# Replacements in a nanobody designed against BAK1

The target is Brassinosteroid insensitive 1-associated receptor kinase 1 (BAK1), from Pentapetalae.

Target sequence: MLNLGNNNLSGTIPNSIGFLADLQSLNLYGNKFSGQIPFSIQNCTQLVKLDLSSNNLDGSVPTWIGTSLSKLKFLILRSNKLSGEISSALCQLSSLQILDLSDNRFTGIIPWCVTISLQ

Starting nanobody, numbered sequentially along the chain: EVQLVESGGGLVQPGGSLRLSCAASGRLADDWNGGWFRQAPGKGRELVASISWDGSSTYYPDSVEGRFTISRDNAKRMVYLQMNSLRAEDTAVYYCAAVEILGRLTFRFYWGQGTQVTVSS

Here is the predicted structure of the unmutated complex.
Amino acid sequence: MLNLGNNNLSGTIPNSIGFLADLQSLNLYGNKFSGQIPFSIQNCTQLVKLDLSSNNLDGSVPTWIGTSLSKLKFLILRSNKLSGEISSALCQLSSLQILDLSDNRFTGIIPWCVTISLQ
Amino acid sequence: EVQLVESGGGLVQPGGSLRLSCAASGRLADDWNGGWFRQAPGKGRELVASISWDGSSTYYPDSVEGRFTISRDNAKRMVYLQMNSLRAEDTAVYYCAAVEILGRLTFRFYWGQGTQVTVSS
Repeated sequence: MLNLGNNNLSGTIPNSIGFLADLQSLNLYGNKFSGQIPFSIQNCTQLVKLDLSSNNLDGSVPTWIGTSLSKLKFLILRSNKLSGEISSALCQLSSLQILDLSDNRFTGIIPWCVTISLQ
Repeated sequence: EVQLVESGGGLVQPGGSLRLSCAASGRLADDWNGGWFRQAPGKGRELVASISWDGSSTYYPDSVEGRFTISRDNAKRMVYLQMNSLRAEDTAVYYCAAVEILGRLTFRFYWGQGTQVTVSS
């Protein structure tokens, strides 16, 4: 478990986090991280919880979250600057219990597994 | 707690039909979307049908459109999948899903245990 929530951390999320391959819970909520969700997190295939909420992250939700993080139960990305369409790859998360993508800049059609009016 | 129980799976010949049922029990909010997913051996889980909480919207991927029909009975808390013109490629475990709307883009997922559908001659 790695919990650095509610700190004043800034810059990008370091790629070195992918070396924590046995990580089951990653909580970086409530910081000032910017940039995109780093590709290296896909190496953390044991993740059950990923909470990156309340940061300044941008870009889209990566498709590898759906294809590589098959054990995810909690995906919390609320309150960032994430944009683009939400990928149907998230429908592959067969263990998912909570998905929170609120307070972002998503557009377009929402995949059915998460279909809810954007408004 | 919420439970989803699938029924209606089985062995059927190509070209045949099956009707799957999903019974939802427990403390489930009124505005939940229903869905059916399937998973064949060695493959990822894929959506095969969805229906909005009030029944006004449905969705089917191309692979099943025209052959499968989702419906619901909210008084009985049931979701159904009528599967017609079945083919060997439809062989899979079929899972019922319920998605609660907790807010804009905030969702809670519930899954059934699955029911086997086997299409073979």

Every structure and change in binding described here is computed rather than measured.

## Design 1: F107I

Should we worry that F107I might spoil binding?

Prediction: Yes, binding worsens.

In the binder's CDR3, F107 makes a backbone hydrogen bond with target L99 and packs against target L99, V114 and I116. Isoleucine keeps the bond but packs only against V114. Binder V99 picks up target I116, yet the shorter, branched side chain probably fills this hydrophobic patch less well than a ring.

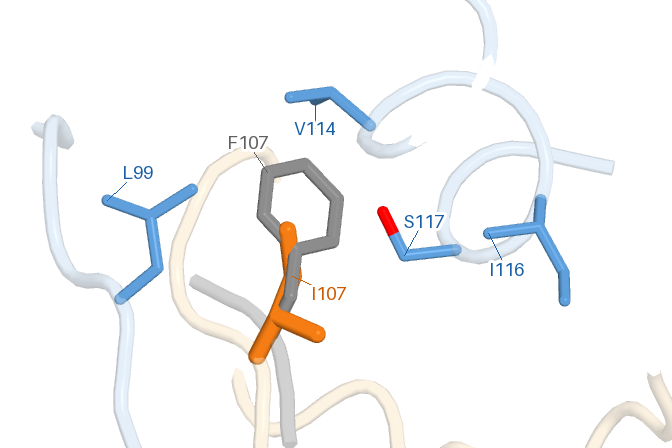
F107I with target L99, V114, I116 and S117, showing the old side chain in gray, the new one in orange and target residues in blue. Each close-up shows one of several predicted models, with close polar atoms joined by dashes; the text counts only contacts that most of the models share.

## Design 2: F107M

Does F107M favour or disfavour binding?

Prediction: It disfavours binding.

Methionine also retains the backbone bond and the contact with target V114, while losing the packing on target L99 and I116. A flexible hydrophobic chain is apparently no substitute for the broad ring.

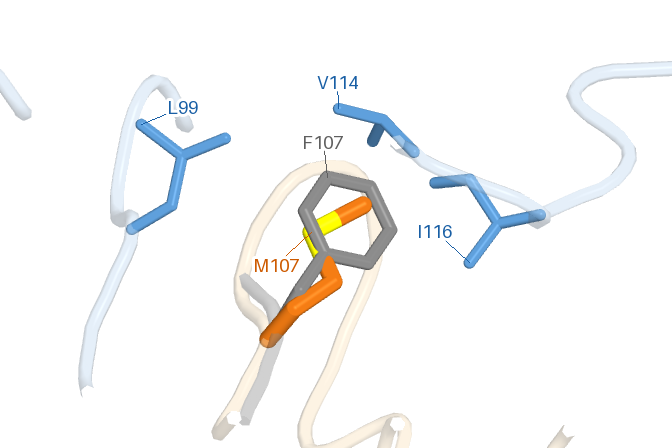
F107M with target L99, V114 and I116.

## Design 3: L105G

Does L105G reduce the binder's hold on the target?

Prediction: Yes, the hold is reduced.

Binder L105, in CDR3, rests against target I86, L101 and L118. Glycine preserves the backbone hydrogen bond with target L101 but has no side chain to cover these greasy residues, the likely cost. Binder F107 now reaches target L118, but the starting nanobody remains the parent sequence.

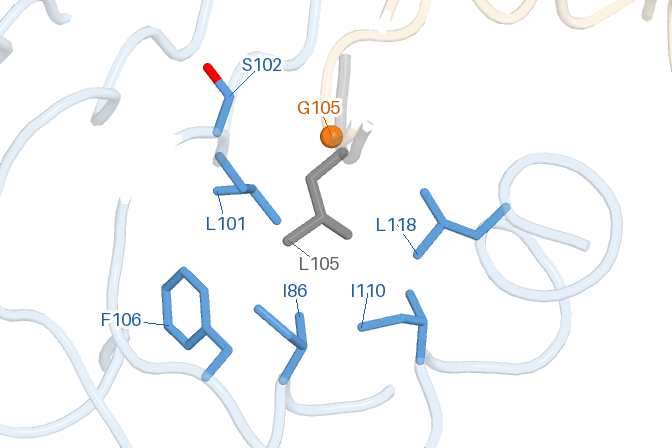
L105G with target I86, L101, S102, F106, I110 and L118.

## Design 4: S50L, I101Y and R108G

Might S50L, I101Y and R108G together damage binding?

Prediction: Yes, binding becomes far worse.

In the parent sequence, S50 of CDR2 touches and hydrogen-bonds to target W112, while CDR3 residues I101 and R108 lie against target I116 and I98, respectively. The variant has no reliable modelled position on the target, so its contacts cannot be read and no single replacement can be blamed.

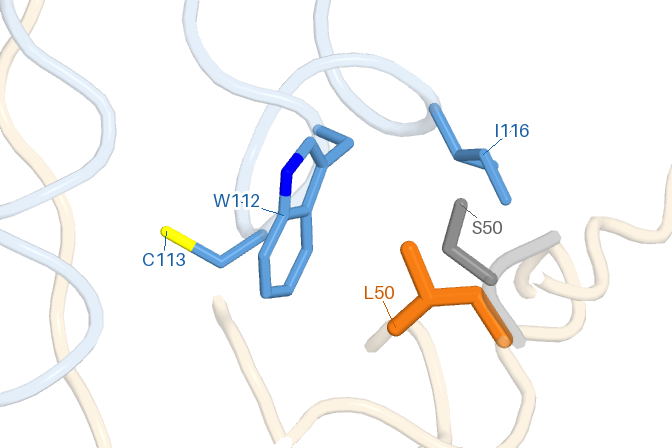
S50L with target W112, C113 and I116.

## Design 5: I101M, L105I and F109E

How do I101M, L105I and F109E affect binding?

Prediction: They strongly disfavour it.

All three alter hydrophobic CDR3 contacts. Binder F109 normally sits among target L96, Q97, L99, C113 and V114, with a backbone hydrogen bond to Q97. A charged glutamate plausibly suits that largely nonpolar site poorly, but the complex is too uncertain to inspect and the other replacements may contribute.

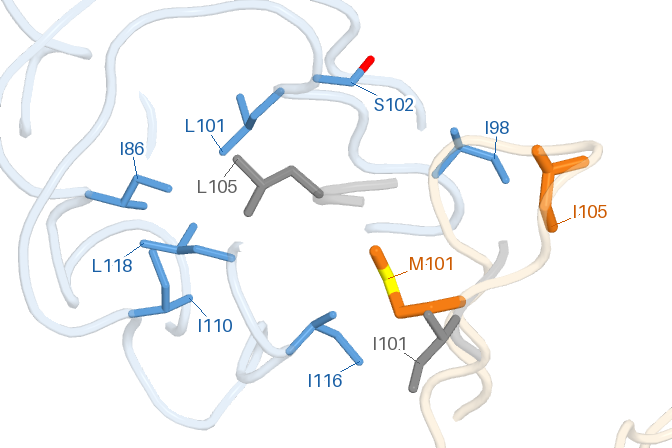
L105I and I101M, laid onto the parent sequence's pose, with target I86, I98, L101, S102, I110, I116 and L118.

## Design 6: N33R, G34S and I51K

Do N33R, G34S and I51K loosen the hold?

Prediction: Yes, it loosens.

Binder N33, in CDR1, hydrogen-bonds to the backbone of target T115, whereas arginine merely leans on that residue. Binder G34 (CDR1) and I51 (CDR2) only graze target W112, and their replacements make no lasting contact. The lost bond may matter, although its effect is not isolated.

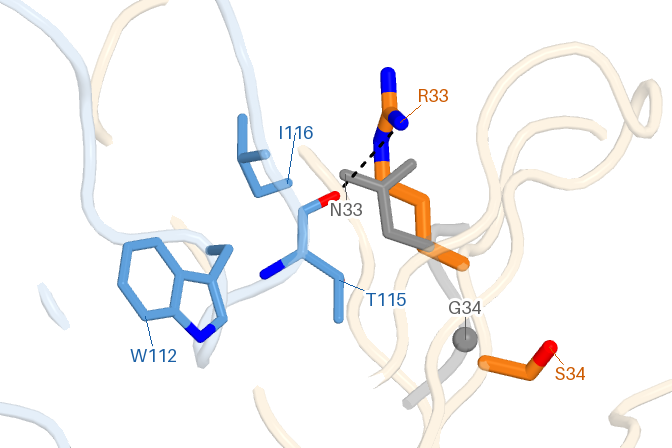
N33R and G34S with target W112, T115 and I116.

## Design 7: R108N

Is R108N a cause for concern?

Prediction: Yes, binding is far worse.

Binder R108 lies against I98 on a target strand, and with asparagine the nanobody has no dependable placement. Arginine's long aliphatic stem may provide packing that a short amide cannot, as with the glycine in design 4. That contact alone hardly explains so large a loss.

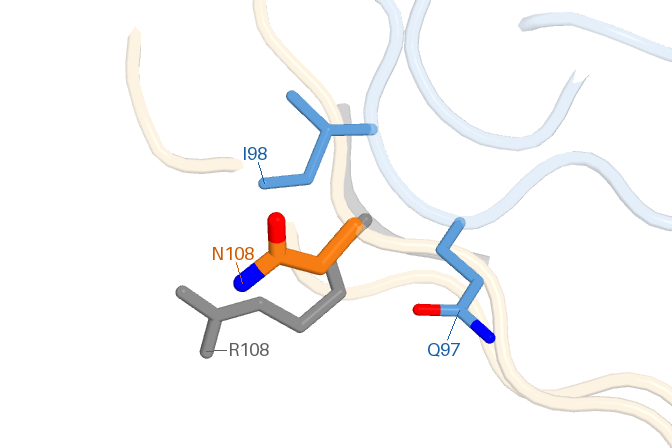
R108N with target Q97 and I98.

## Design 8: R104V

Does R104V help or hinder binding?

Prediction: It hinders binding.

Arginine and valine at this CDR3 position both just brush target S102. Elsewhere, binder N33 and V99 gain contact with target I116, while framework F37 leaves target W112. These shifts offer no clear explanation.

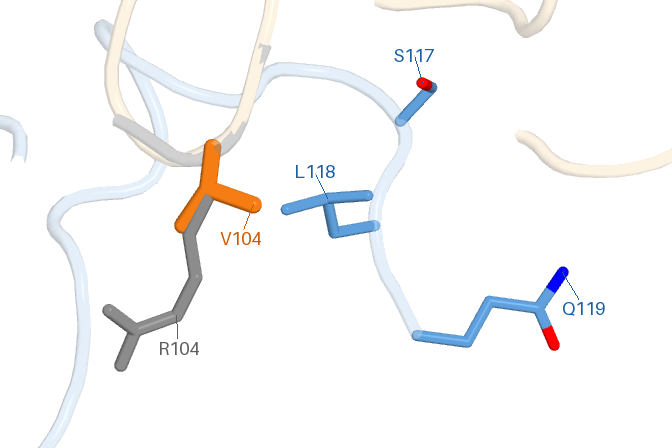
R104V with target S117, L118 and Q119.

## Design 9: F109Y

Does F109Y weaken the binder's grip?

Prediction: No, the grip becomes firmer.

Tyrosine keeps the backbone bond with target Q97 and the packing on target L96, Q97 and V114, though not on L99 or C113. It adds a hydrogen bond to the backbone of target V114, presumably through its hydroxyl, which may anchor the ring and explain the gain.

Elsewhere, binder N33 reaches target S117, binder F37 moves from target W112 to I116, and binder R45 gains a backbone hydrogen bond with target Q92. This design becomes the parent sequence.

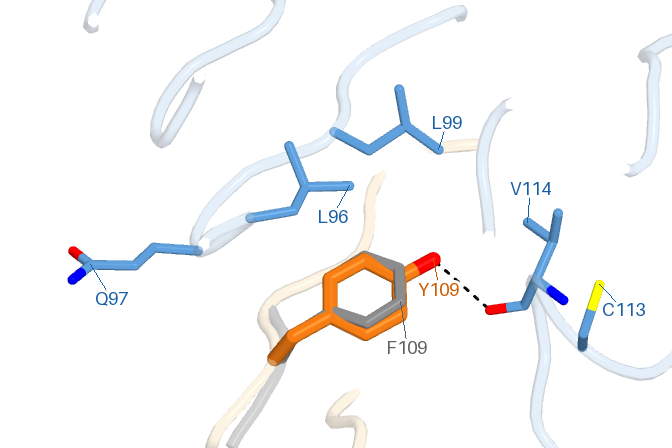
F109Y with target L96, Q97, L99, C113 and V114.

## Design 10: Y59G, V99Q and F107I

Could Y59G, V99Q and F107I put binding at risk?

Prediction: Yes, it worsens greatly.

Glycine removes the CDR2 ring that covers target W112. In CDR3, Q99 trades packing on target I116 for a hydrogen bond to its backbone, and I107 loses packing on target L99 and T115. The contacts that binder N33, F37 and R45 gained in design 9 also vanish. F107I is unfavourable alone in design 1, and losing further hydrophobic cover probably compounds it.

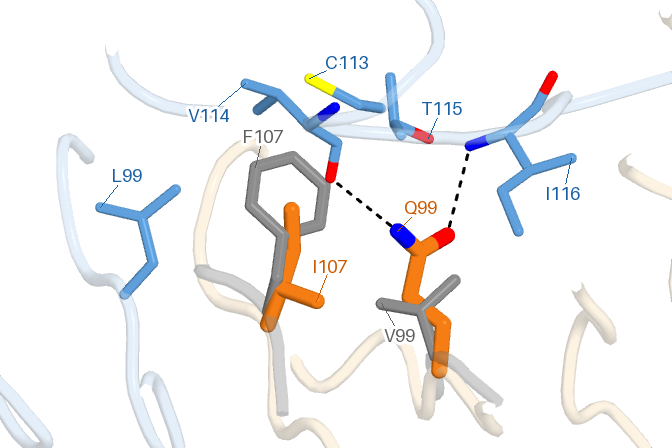
F107I and V99Q with target L99, C113, V114, T115 and I116.

## Design 11: L105Y, F107L and Y109I

Are L105Y, F107L and Y109I favourable for binding?

Prediction: No, together they are unfavourable.

The nanobody shifts on the target. Binder Y105 adds packing on target F106 and a hydrogen bond to the backbone of target G108. However, binder L107 exchanges target V114 and T115 for I110, and binder I109 packs only on target L96, losing the bond to V114. Binder N33, F37 and R45 again lose their recent contacts. Removing the rings at 107 and 109 may outweigh any gain at 105.

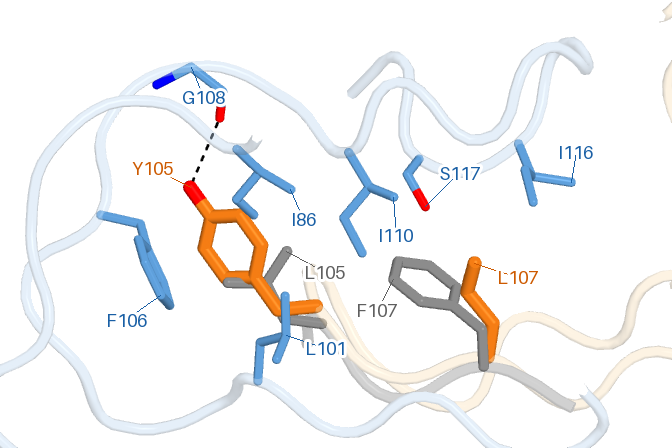
L105Y and F107L with target I86, L101, F106, G108, I110, I116 and S117.

## Design 12: S52T

Does S52T lessen the hold on the target?

Prediction: No, the hold is about the same.

Binder S52, in CDR2, has no persistent target contact, and threonine only skims target S117. An extra methyl group at the rim seems to matter little, and the parent sequence is retained.

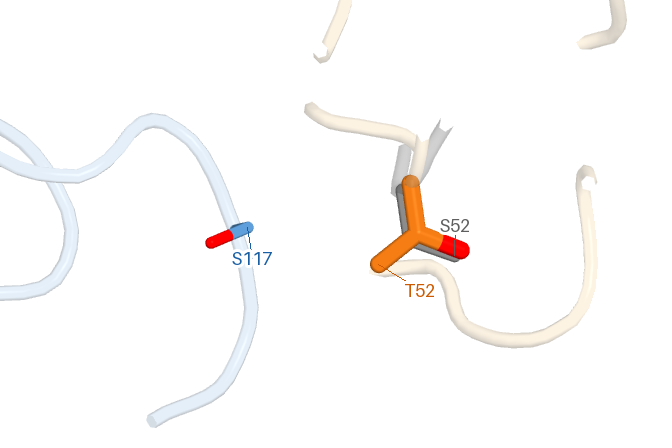
S52T with target S117.

## Design 13: N33D

Should we fear that N33D will harm binding?

Prediction: No, it should enhance it.

Binder N33 bonds to the backbone of target T115 and touches target S117. Aspartate hydrogen-bonds to target T115 and to both the side chain and backbone of S117, and packs against I116. A carboxylate is a good acceptor for hydroxyl and backbone NH groups, which likely explains the improvement.

Binder F107 gains target L118, while binder F37 and V99 leave target I116 and binder Y109 loses its packing on target V114. N33D joins F109Y in the parent sequence.

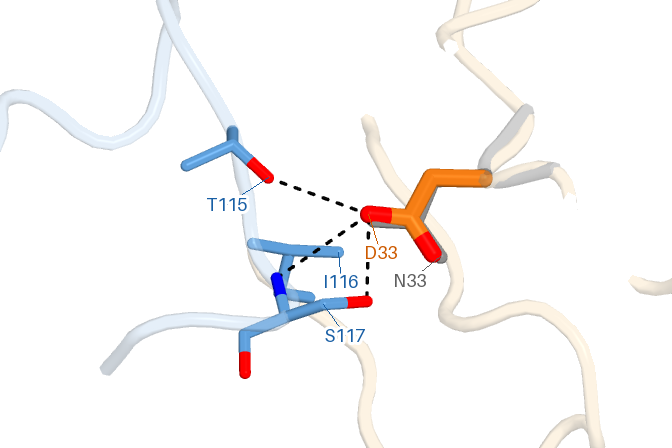
N33D with target T115, I116 and S117.

## Design 14: D33T

Which way does D33T move binding?

Prediction: It disfavours binding.

Threonine touches target I116 and S117 but makes none of aspartate's hydrogen bonds. Binder F37, S50 and V99 gain contacts with target I116, while binder F107 loses target L118. The result supports the inference that position 33 contributes chiefly through polar bonds.

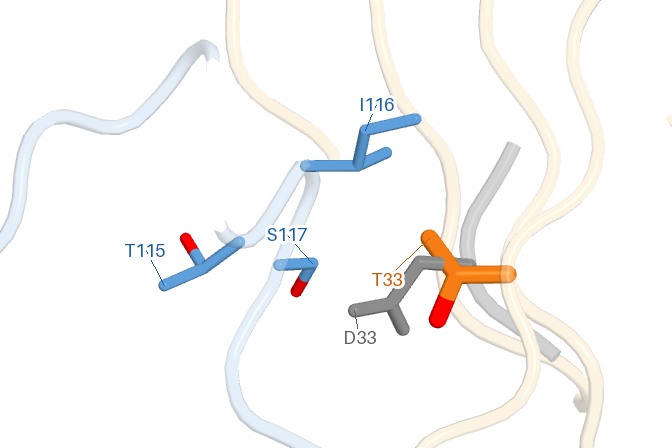
D33T with target T115, I116 and S117.

## Design 15: L105F, T106A and Y109V

Do L105F, T106A and Y109V reduce the hold?

Prediction: Yes, it is reduced.

Binder F105 keeps leucine's contacts and adds target F106. Next to it, alanine still touches target D100 but lacks threonine's hydrogen bonds to target D100 and S102. Binder V109 retains only the backbone bond with target Q97. These losses probably outweigh small gains elsewhere, though the replacements cannot be judged separately.

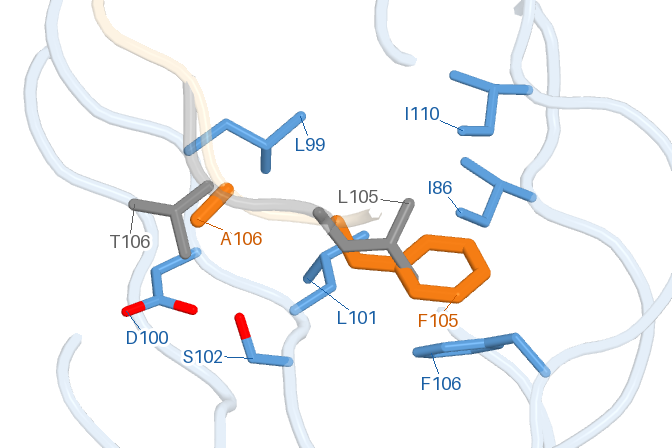
L105F and T106A with target I86, L99, D100, L101, S102, F106 and I110.

## Design 16: L105G

Is L105G a worry in the current parent sequence?

Prediction: Yes, binding worsens.

Binder L105 now packs against target I86, L101 and I110, and glycine leaves only the backbone bond with L101. Binder D33 gains a bond to the backbone of target I116, apparently too little to compensate. As in design 3, this patch seems to need a hydrophobic side chain.

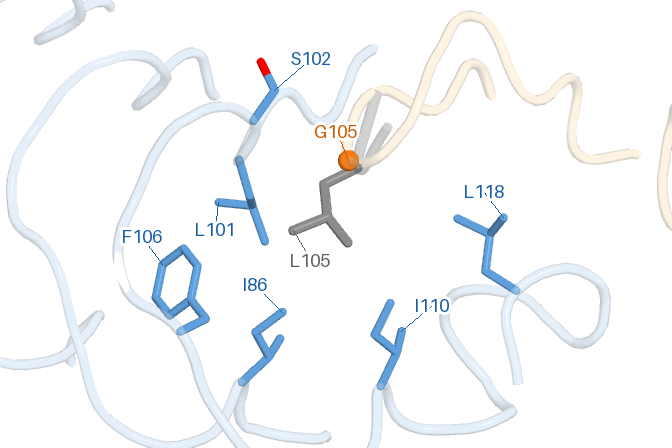
L105G with target I86, L101, S102, F106, I110 and L118.

## Design 17: S50M, S52T and V99I

Do S50M, S52T and V99I favour or disfavour binding?

Prediction: They favour binding.

Binder M50 extends serine's contact with target I116 to T115, and binder T52 settles against I116, which serine only grazes. Binder I99, like valine, scarcely meets target V114, while binder D33 loses its bond to target T115. Fuller packing around target I116 is a plausible cause, but no single replacement earns the credit, and S52T alone changes little in design 12. All three enter the parent sequence.

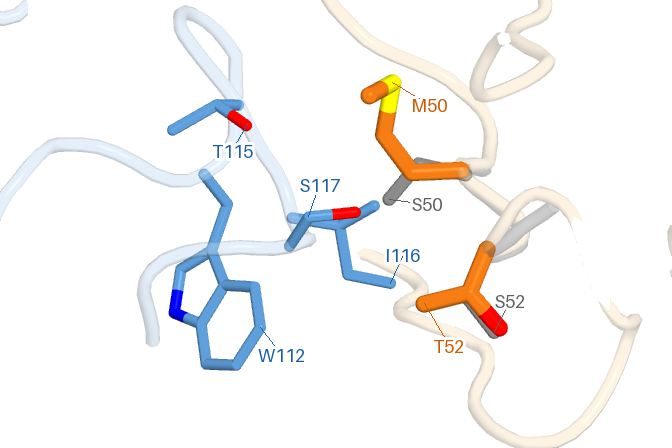
S50M and S52T with target W112, T115, I116 and S117.

## Design 18: T106R

Does T106R weaken the hold on the target?

Prediction: No, the hold is essentially unchanged.

Arginine keeps the packing on target D100 and swaps threonine's hydrogen bonds to target D100 and S102 for a salt bridge with D100. The two polar arrangements appear roughly equivalent, and the parent sequence keeps T106.

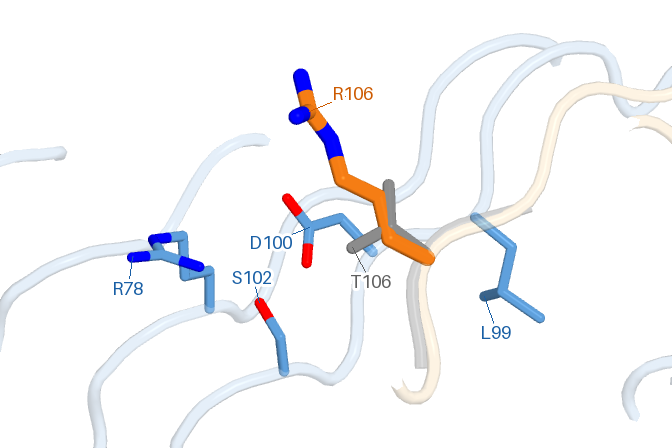
T106R with target R78, L99, D100 and S102.

## The final design

Design 17 is the best overall, carrying N33D, S50M, S52T, V99I and F109Y. It is predicted to bind far better than the starting nanobody, with a confidently modelled interface.

Final sequence: EVQLVESGGGLVQPGGSLRLSCAASGRLADDWDGGWFRQAPGKGRELVAMITWDGSSTYYPDSVEGRFTISRDNAKRMVYLQMNSLRAEDTAVYYCAAIEILGRLTFRYYWGQGTQVTVSS

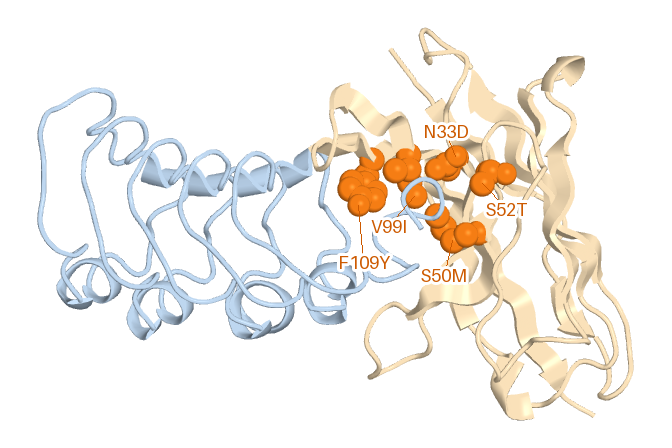
The whole final complex, with the target in pale blue, the binder in pale orange and side chains that differ from the start as orange spheres.

## What this target wants from a binder

The predictions favour a CDR3 that pairs its backbone with target Q97, L99 and L101 through binder positions 109, 107 and 105. They favour leucine at 105 against target I86, L101 and I110, phenylalanine at 107 against target L99 and V114, and tyrosine at 109, which can bond to the backbone of target V114. Between these, binder position 106 accepts threonine or arginine as a polar partner for target D100, and 108 is best left as arginine against target I98.

Along the target loop from W112 to S117, the predictions favour aspartate at binder position 33, bonding to target S117. Binder M50 and T52 cover target I116, and L47 and Y59 cover target W112, although their individual contributions are not established.

The predictions argue against glycine at binder position 105, isoleucine or methionine at 107, asparagine at 108, threonine at 33 and valine at 104. Every combination that removes the ring at 109 also fares worse. Backbone pairing survives many unfavourable replacements, so it appears to need well-fitted side chains alongside it.